# A nanobody against a Mucilaginibacter GLPGLI family protein

The surface covered by this nanobody combined charged and polar side chains, many on helices, with a proline-rich stretch near the C-terminus. It belonged to a GLPGLI family protein from Mucilaginibacter, possibly a single domain of it. All structures, and all gains, losses and ties in binding, were computed rather than measured.

Target sequence: MKYTLPIGKTAVLCLMIATVQAQKLPNKQEVSLRAPADMKTDGKLTEWEGKLQAYNTATEIYYAISNDDERLFLTIQCKYRDIVDKILRGGITLSINHIIKKNDPEAVMVTYPVLRGADMSAVTNMFAKMNNEKSEAHDGPVPVGELNTLLQNKSKLINIKGIKPITDPAISVYNEEGIKAVSLFDTGLTYTYELAIPLKYLNLPATPFSYHLKINAPDETPLPPNGRFAPPVVITATAPTDFWGEYNLAKKQ

Starting nanobody: QVQLVESGGGLVQPGGSLRLSCAASGFSLDYYIMSWVRQAPGEGFEWVSSILHDGSTHDGDSAKGRFTTSRDDAKNTLYLQMSNLQPEDTGVYYCATLQLYDGYYGPGSWGQGTQVTVSS

Backbone model:
């Protein structure tokens, strides 16, 4: 009877849906991934909506690594205000190891954003201001245009190490080497970070390579004024965090 | 409109227990490290406990072993379970976001507080 068959199918579907909803993103990305066909390094996650591959508990970021035939991509998203503030102050370093040994003097390292002194203060103070205005004004979208303009105007450097043709330790985000880095806030004050590195600079092995993601510490630990507002959590909130993962380049289809 | 509203305070005898709640509206608690702060009569503010995004906590000396902070992001609510309360725990208890100011972390948004009184 028709009535019996729909019930059976509904029961199976409910179990499958419940099972999927119970799963968490893994702590590290588990699969190789081809970059979306419309991939842009523009700080917008339209091509990645709902497709970040891992949530790492040590760094408290969502991320995905992907590649096409020419480039490796890193996409990071973070909504946590203390983590975003740390990223703005210390930047994110991606390291790619070329050898299996513990020490790799040829490791490729890329750090972005790179903010210093007054430029860092301008960006972090604007972020704090926008965060307070969202908290006080209303539950609608935050007008992040001024913050994003400031971020773009101040985040013009990429620190590079371990790429032989590039001897300058810092290059412009407008470089002609094909290294692209951008970050942006959406109207919910969620931070998106995107990085693209030409594969020709990475000299990757045929086997899986190791990567390291680090959220660097700020130069100074921000401590409250003297007294009881120096909670232990400040040390944790400002400490560097990191993790190691492994990635195989995704093959052409 | 952004609000933090503390509740659950009251009068208890020494050794008693209370559970404080902090309901947030207008923003998501999930975005923040959250803290409990208290002020005893005639004294300054004292940091009690903080809870990180993964649910782990950092407790002040006065709270260790007696107070448990938890968060329920689905209900947008922070909790403080207090046990073995003593007269020196008397005060107004506030929940607050942890926010960076010019060179330091401190309380950001916070509520009006809830009174806890521990007395015979």
């Amino acid at each position: 009877m028709k009535y019996t068959l729909p019930i059976g199918k509904t029961a199976v579907l409910c179990l499958m849906i419940a099972t999927v909803q119970a799963q968490k993103l893994p702590n590290k990305q588990e699969v190789s991934l081809r970059a979306p066909a419309d991939m842009k390094t523009d700080g917008k996650l339209t091509e990645w909506e709902g497709k970040l591959q891992a949530y790492n508990t040590a760094t408290e970021i969502y991320y995905a690594i992907s590649n096409d035939d020419e480039r490796l991509f890193l996409t990071i998203q973070c909504k946590y205000r203390d983590i975003v503030d740390k990223i703005l102050r210390g930047g994110i370093t991606l390291s790619i190891n070329h050898i299996i040994k513990k020490n790799d003097p040829e490791a490729v390292m890329v750090t972005y954003p790179v903010l210093r002194g007054a430029d860092m203060s301008a960006v972090t103070n604007m972020f704090a201001k926008m965060n307070n205005e969202k908290s006080e004004a209303h539950d609608g979208p935050v007008p992040v245009g001024e913050l994003n303009t400031l971020l773009q105007n101040k985040s013009k450097l990429i620190n590079i190490k371990g790429i032989k043709p590039i001897t300058d330790p810092a290059i412009s985000v407008y470089n002609e080497e094909g290294i692209k880095a951008v970050s942006l806030f959406d109207t919910g004050l969620t931070y998106t970070y995107e990085l693209a590195i030409p594969l020709k600079y990475l000299n990757l092995p045929a086997t899986p390579f190791s990567y390291h993601l680090k959220i660097n510490a700020p130069d100074e630990t921000p401590l409250p004024p003297n007294g009881r507002f120096a909670p232990p959590v400040v040390i944790t909130a400002t400490a560097p965090t990191d993790f190691w993962g492994e990635y195989n380049l995704a093959k052409k289809q | 409109q952004v609000q933090l509203v503390e509740s659950g305070g009251g009068l208890v005898q020494p050794g008693g227990s209370l559970r404080l709640s902090c309901a947030a509206s207008g923003f998501s608690l999930d975005y923040y490290i959250m803290s409990w702060v208290r002020q005893a009569p005639g004294e300054g503010f004292e940091w009690v406990s903080s809870i990180l995004h993964d649910g782990s906590t950092h407790d002040g000396d006065s709270a260790k072993g007696r107070f448990t902070t938890s968060r329920d992001d689905a209900k947008n609510t922070l909790y403080l379970q207090m046990s073995n309360l003593q007269p020196e725990d008397t005060g107004v208890y506030y929940c607050a976001t942890l926010q960076l100011y010019d060179g330091y972390y401190g309380p950001g948004s916070w509520g009006q507080g809830t009174q806890v009184t521990v007395s015979s």

Numbering runs sequentially along each chain, not by an antibody scheme. Each mutant was made from, and compared with, the current lead, initially the starting nanobody.

## CDR2 and CDR1 at the charged patch

The first substitution, D54->H, replaced a CDR2 aspartate that only grazed target E60. The mutant was predicted to be the stronger binder and became the current lead. The histidine hydrogen-bonded to E60, and binder L100 gained contacts with target A128 and N132. Removing a negative charge beside a glutamate probably helped.

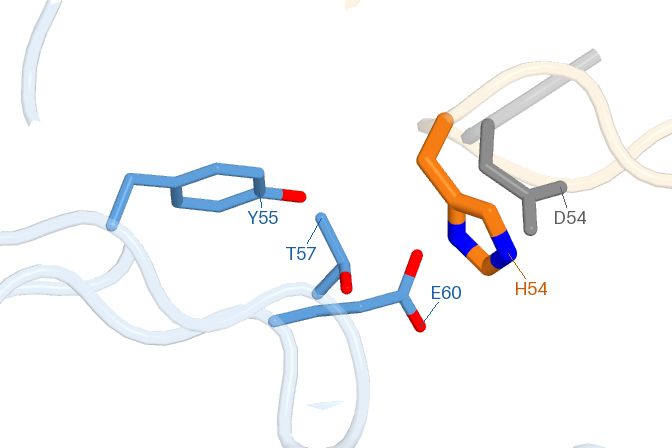
D54->H with target Y55, T57 and E60; in close-ups, old side chains are gray, new ones orange and target residues blue. In every panel, a dashed line is a polar contact in that particular model; the text goes by what most predictions agree on, which may be fewer bonds.

Y31->F/Y101->S changed a CDR1 tyrosine lying against target K79 and R81, and a CDR3 tyrosine that brushed target A128 and N132. In the model this mutant bound more tightly, and both substitutions were carried forward. F31 preserved the packing and a backbone hydrogen bond to R81, suggesting that the hydroxyl was dispensable, while S101 hardly reached the target. Nearby CDR3 contacts shifted, and neither substitution could be credited alone.

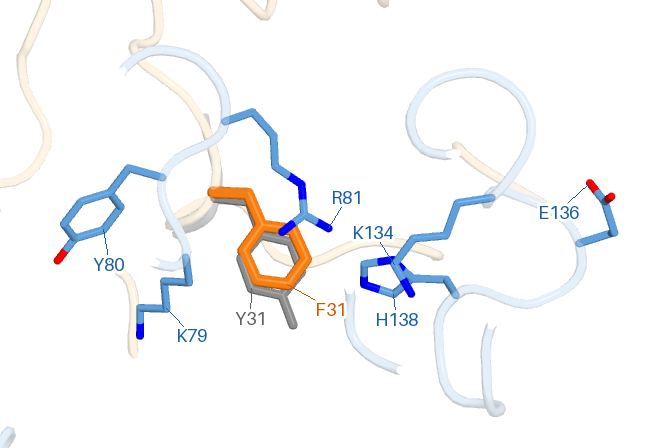
Y31->F with target K79, Y80, R81, K134, E136 and H138.

D30->Y/Y105->N altered CDR1's salt bridge to target K79 and a CDR3 tyrosine that touched target D82, D85, P222, V234 and T238. Our model estimated that the pair greatly diminished binding. No reliable pose emerged, so losing the charge pair, the ring's broad packing or both could have been responsible.

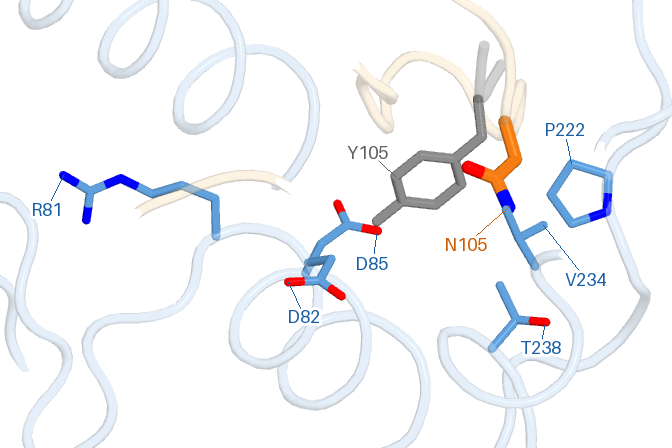
Y105->N with target R81, D82, D85, P222, V234 and T238.

Y32->R replaced a CDR1 ring that rested on target R81 and hydrogen-bonded to target N131. The mutant was expected to bind far less tightly than the current lead. Arginine still bonded to N131, but it brought positive charge close to R81, and binder D30 lost its salt bridge. Repulsion probably compounded the loss of aromatic packing.

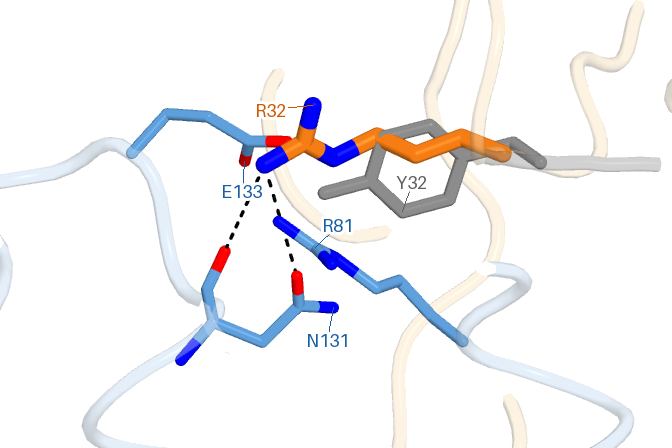
Y32->R with target R81, N131 and E133.

I33->F/S35->G also lay in CDR1, where the isoleucine packed against target D82 and V233 and the serine skimmed target P231. The result was predicted to be much the weaker binder. It could not be placed on the target with confidence, leaving crowding by phenylalanine and loosening by glycine as untested explanations.

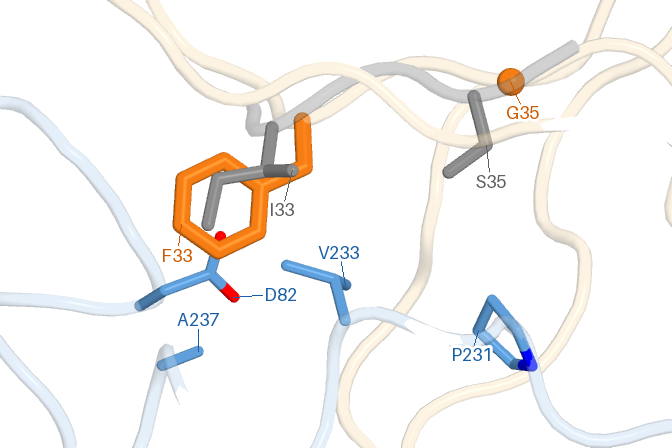
I33->F/S35->G with target D82, P231, V233 and A237.

## CDR3 and the CDR2 rim

G103->F added a ring to CDR3 where glycine had made only glancing contact with target P222. The modelled mutant bound more loosely. Although phenylalanine packed against target N125, the loop may have needed glycine's flexibility more than an extra contact.

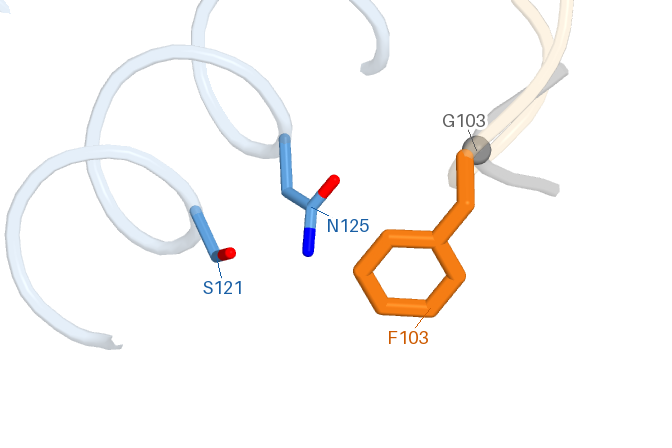
G103->F with target S121 and N125.

G106->L replaced another CDR3 glycine, at the edge of target F229. Our model estimated that it diminished binding. Leucine reached target P224, a chemically reasonable partner, so the contacts offered little explanation. A side chain here may have strained the loop.

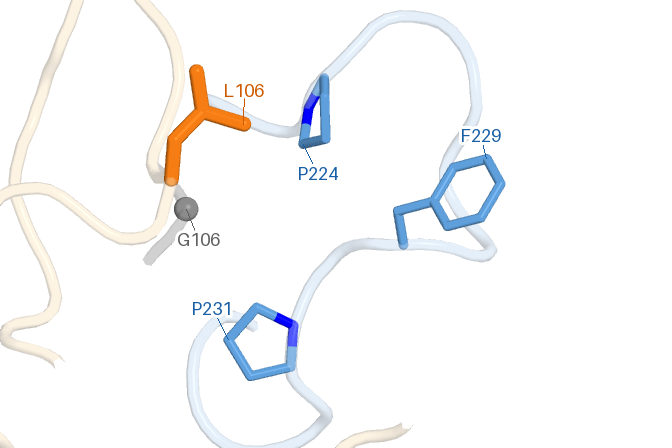
G106->L with target P224, F229 and P231.

H54->T returned to CDR2, where histidine now lay against target Y55, T57 and E60 and hydrogen-bonded to E60. The mutant was expected to bind about as well as the current lead, which kept its histidine. Threonine retained only the packing on E60, suggesting that the earlier gain owed more to removing aspartate than to the hydrogen bond. Binder L100 also lost contact with target P222, as it had in several weaker mutants, so that loss was a poor guide to outcome.

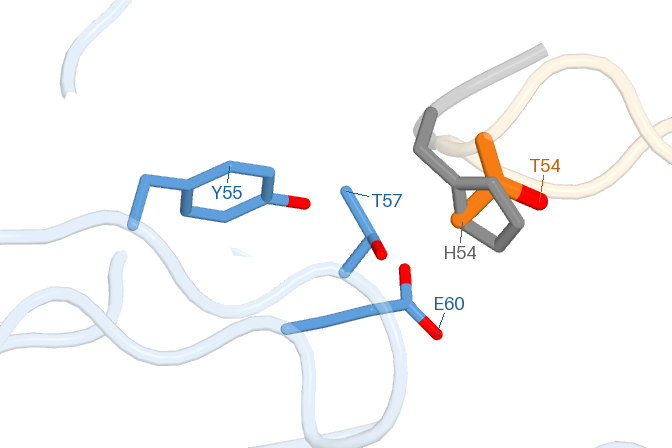
H54->T with target Y55, T57 and E60.

Q99->L exchanged a CDR3 glutamine that hydrogen-bonded to target N132. This mutant was computed to be the weaker binder. Leucine only brushed target N131 and N132, and its hydrocarbon side chain could not replace the hydrogen bond, the likely cause.

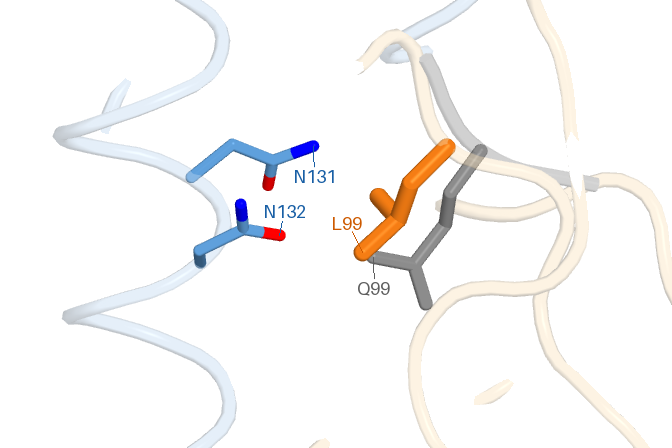
Q99->L with target N131 and N132.

## CDR1 and CDR3 across the site

Y32->E/I33->V changed the CDR1 tyrosine that contacted target R81 and N131, and the isoleucine beside target D82 and V233. Modelled binding was far looser. Valine kept both partners and glutamate formed a salt bridge with R81, but the N131 hydrogen bond disappeared, as did binder F31's hold on R81. With the arginine result, this suggested that position 32 needed its ring more than either charge, although valine may have contributed.

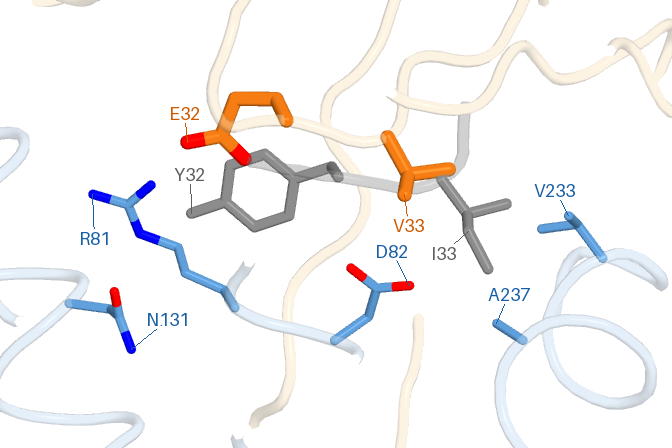
Y32->E/I33->V with target R81, D82, N131, V233 and A237.

S28->L/Y104->D combined a CDR1 position lacking steady target contact with a CDR3 ring spread over target L223, P224 and P225. Our model estimated a large loss of binding. L28 found no steady partner either, while D104 scarcely reached P225. A short, charged side chain on that nonpolar surface was the likelier cause, though it was not tested alone.

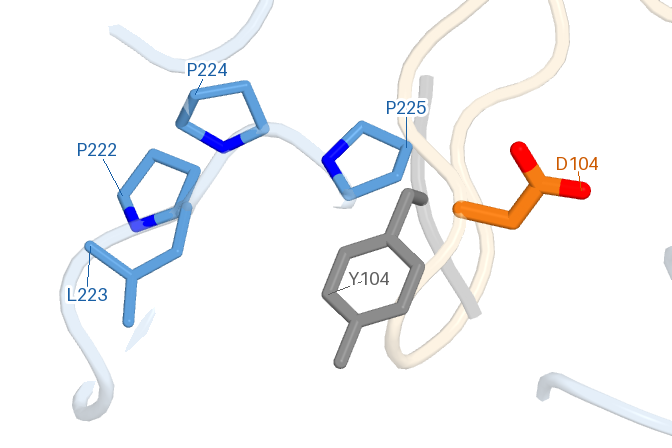
Y104->D with target P222, L223, P224 and P225.

F27->W/L98->H altered a CDR1 phenylalanine with no lasting target contact and a CDR3 leucine seated on target P231 and V234. The mutant was expected to bind much less tightly. Tryptophan reached target V142, G188 and L189, but histidine lost V234, and binder Y105 lost its hydrogen bond to target D85. Either the bulkier ring or the more polar residue at 98 could have disturbed the fit.

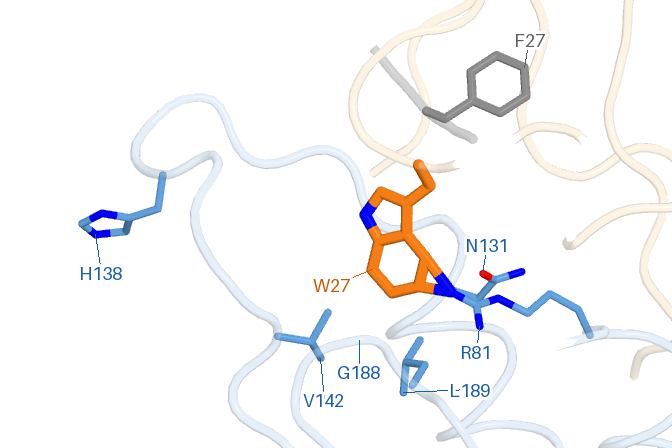
F27->W with target R81, N131, H138, V142, G188 and L189.

G26->A added a methyl group where CDR1 lightly touched target H138. The mutant was predicted to be neither appreciably stronger nor weaker, and was not retained. A26 made a backbone hydrogen bond with target D139 while binder V2 lost target S135, possibly an even exchange at the periphery.

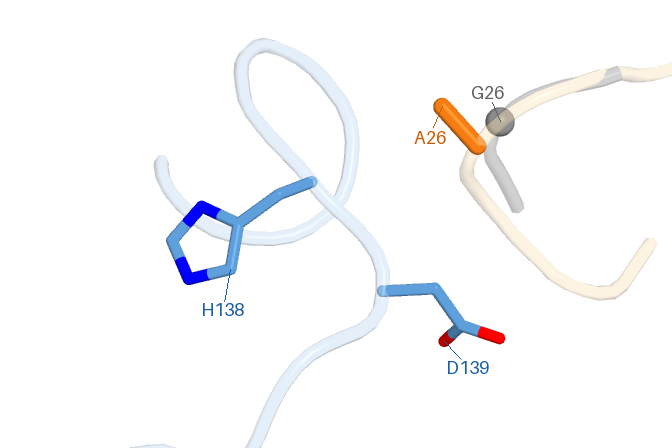
G26->A with target H138 and D139.

L98->T/Y105->I changed the CDR3 leucine on target P231 and V234, and the tyrosine that packed widely and hydrogen-bonded to target D85 and the P222 backbone. In the model it bound far more loosely. Threonine barely reached leucine's partners, isoleucine held no steady contact, and binder Q99 lost its bond to target N132. Both shorter side chains probably fitted poorly, but their effects could not be separated.

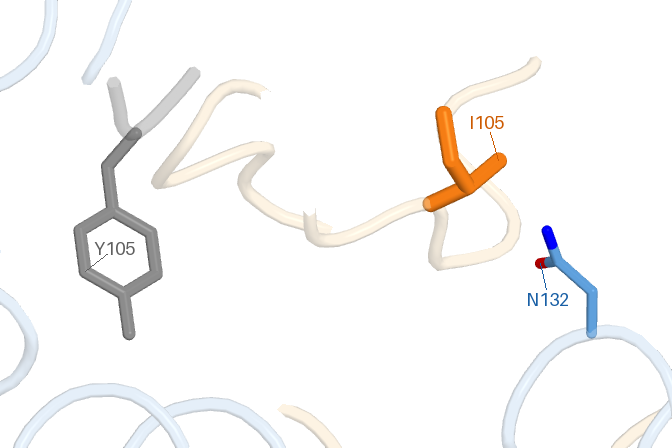
Y105->I with target N132, the old binder overlaid on the new pose.

F27->Y/S28->T changed neighboring CDR1 residues, neither in steady contact with the target. The mutant was expected to bind about as well as the current lead, which stayed unchanged. Y27 made a backbone hydrogen bond with target H138, and T28 bonded to target D139. At this probably exposed edge, such bonds may merely have replaced bonds to water.

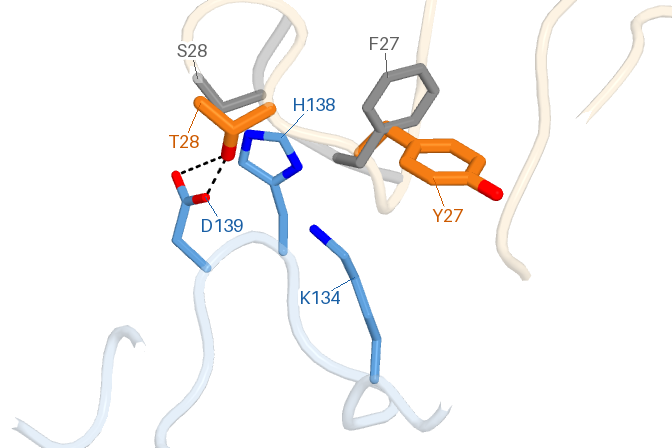
F27->Y/S28->T with target K134, H138 and D139.

## The whole interface

The best design carried Y31->F, D54->H and Y101->S. It was predicted to bind more strongly than the starting nanobody, with a confidently modelled interface.

Final nanobody: QVQLVESGGGLVQPGGSLRLSCAASGFSLDFYIMSWVRQAPGEGFEWVSSILHHGSTHDGDSAKGRFTTSRDDAKNTLYLQMSNLQPEDTGVYYCATLQLSDGYYGPGSWGQGTQVTVSS

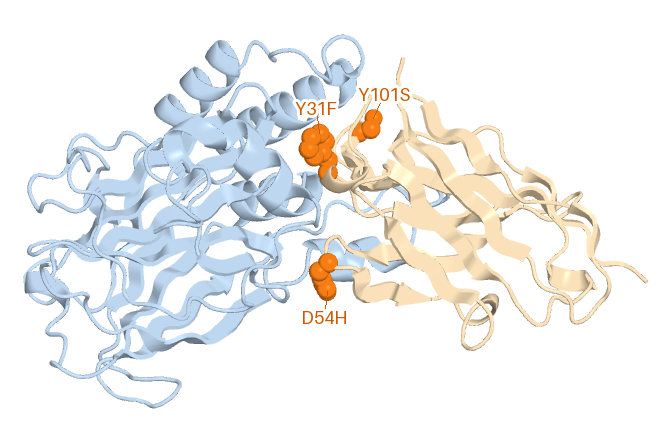
The final complex, with the target pale blue, the binder pale orange and side chains differing from the start as orange spheres.

On the target's proline-rich stretch, the predictions favored nonpolar and aromatic cover: binder L98 on P231 and V234, Y104 on L223 through P225, and Y105 spanning P222, V234 and the D85 region. Binder I33 met target V233, while framework V37, F45 and W47, never varied, covered target F229. Evidence for I33, L98, Y104 and Y105 came only from double mutants, as did that for binder D30 opposite target K79.

On the polar side, the predictions favored rings at binder positions 31 and 32 against target R81, a hydrogen-bonding glutamine at 99 for target N132, and histidine or threonine at 54 beside target E60. They disfavored like charges facing E60 or R81, shorter replacements for Y104 and Y105, and bulky side chains in place of binder G103 and G106. Extra hydrogen bonds near target H138 and D139 brought no predicted gain.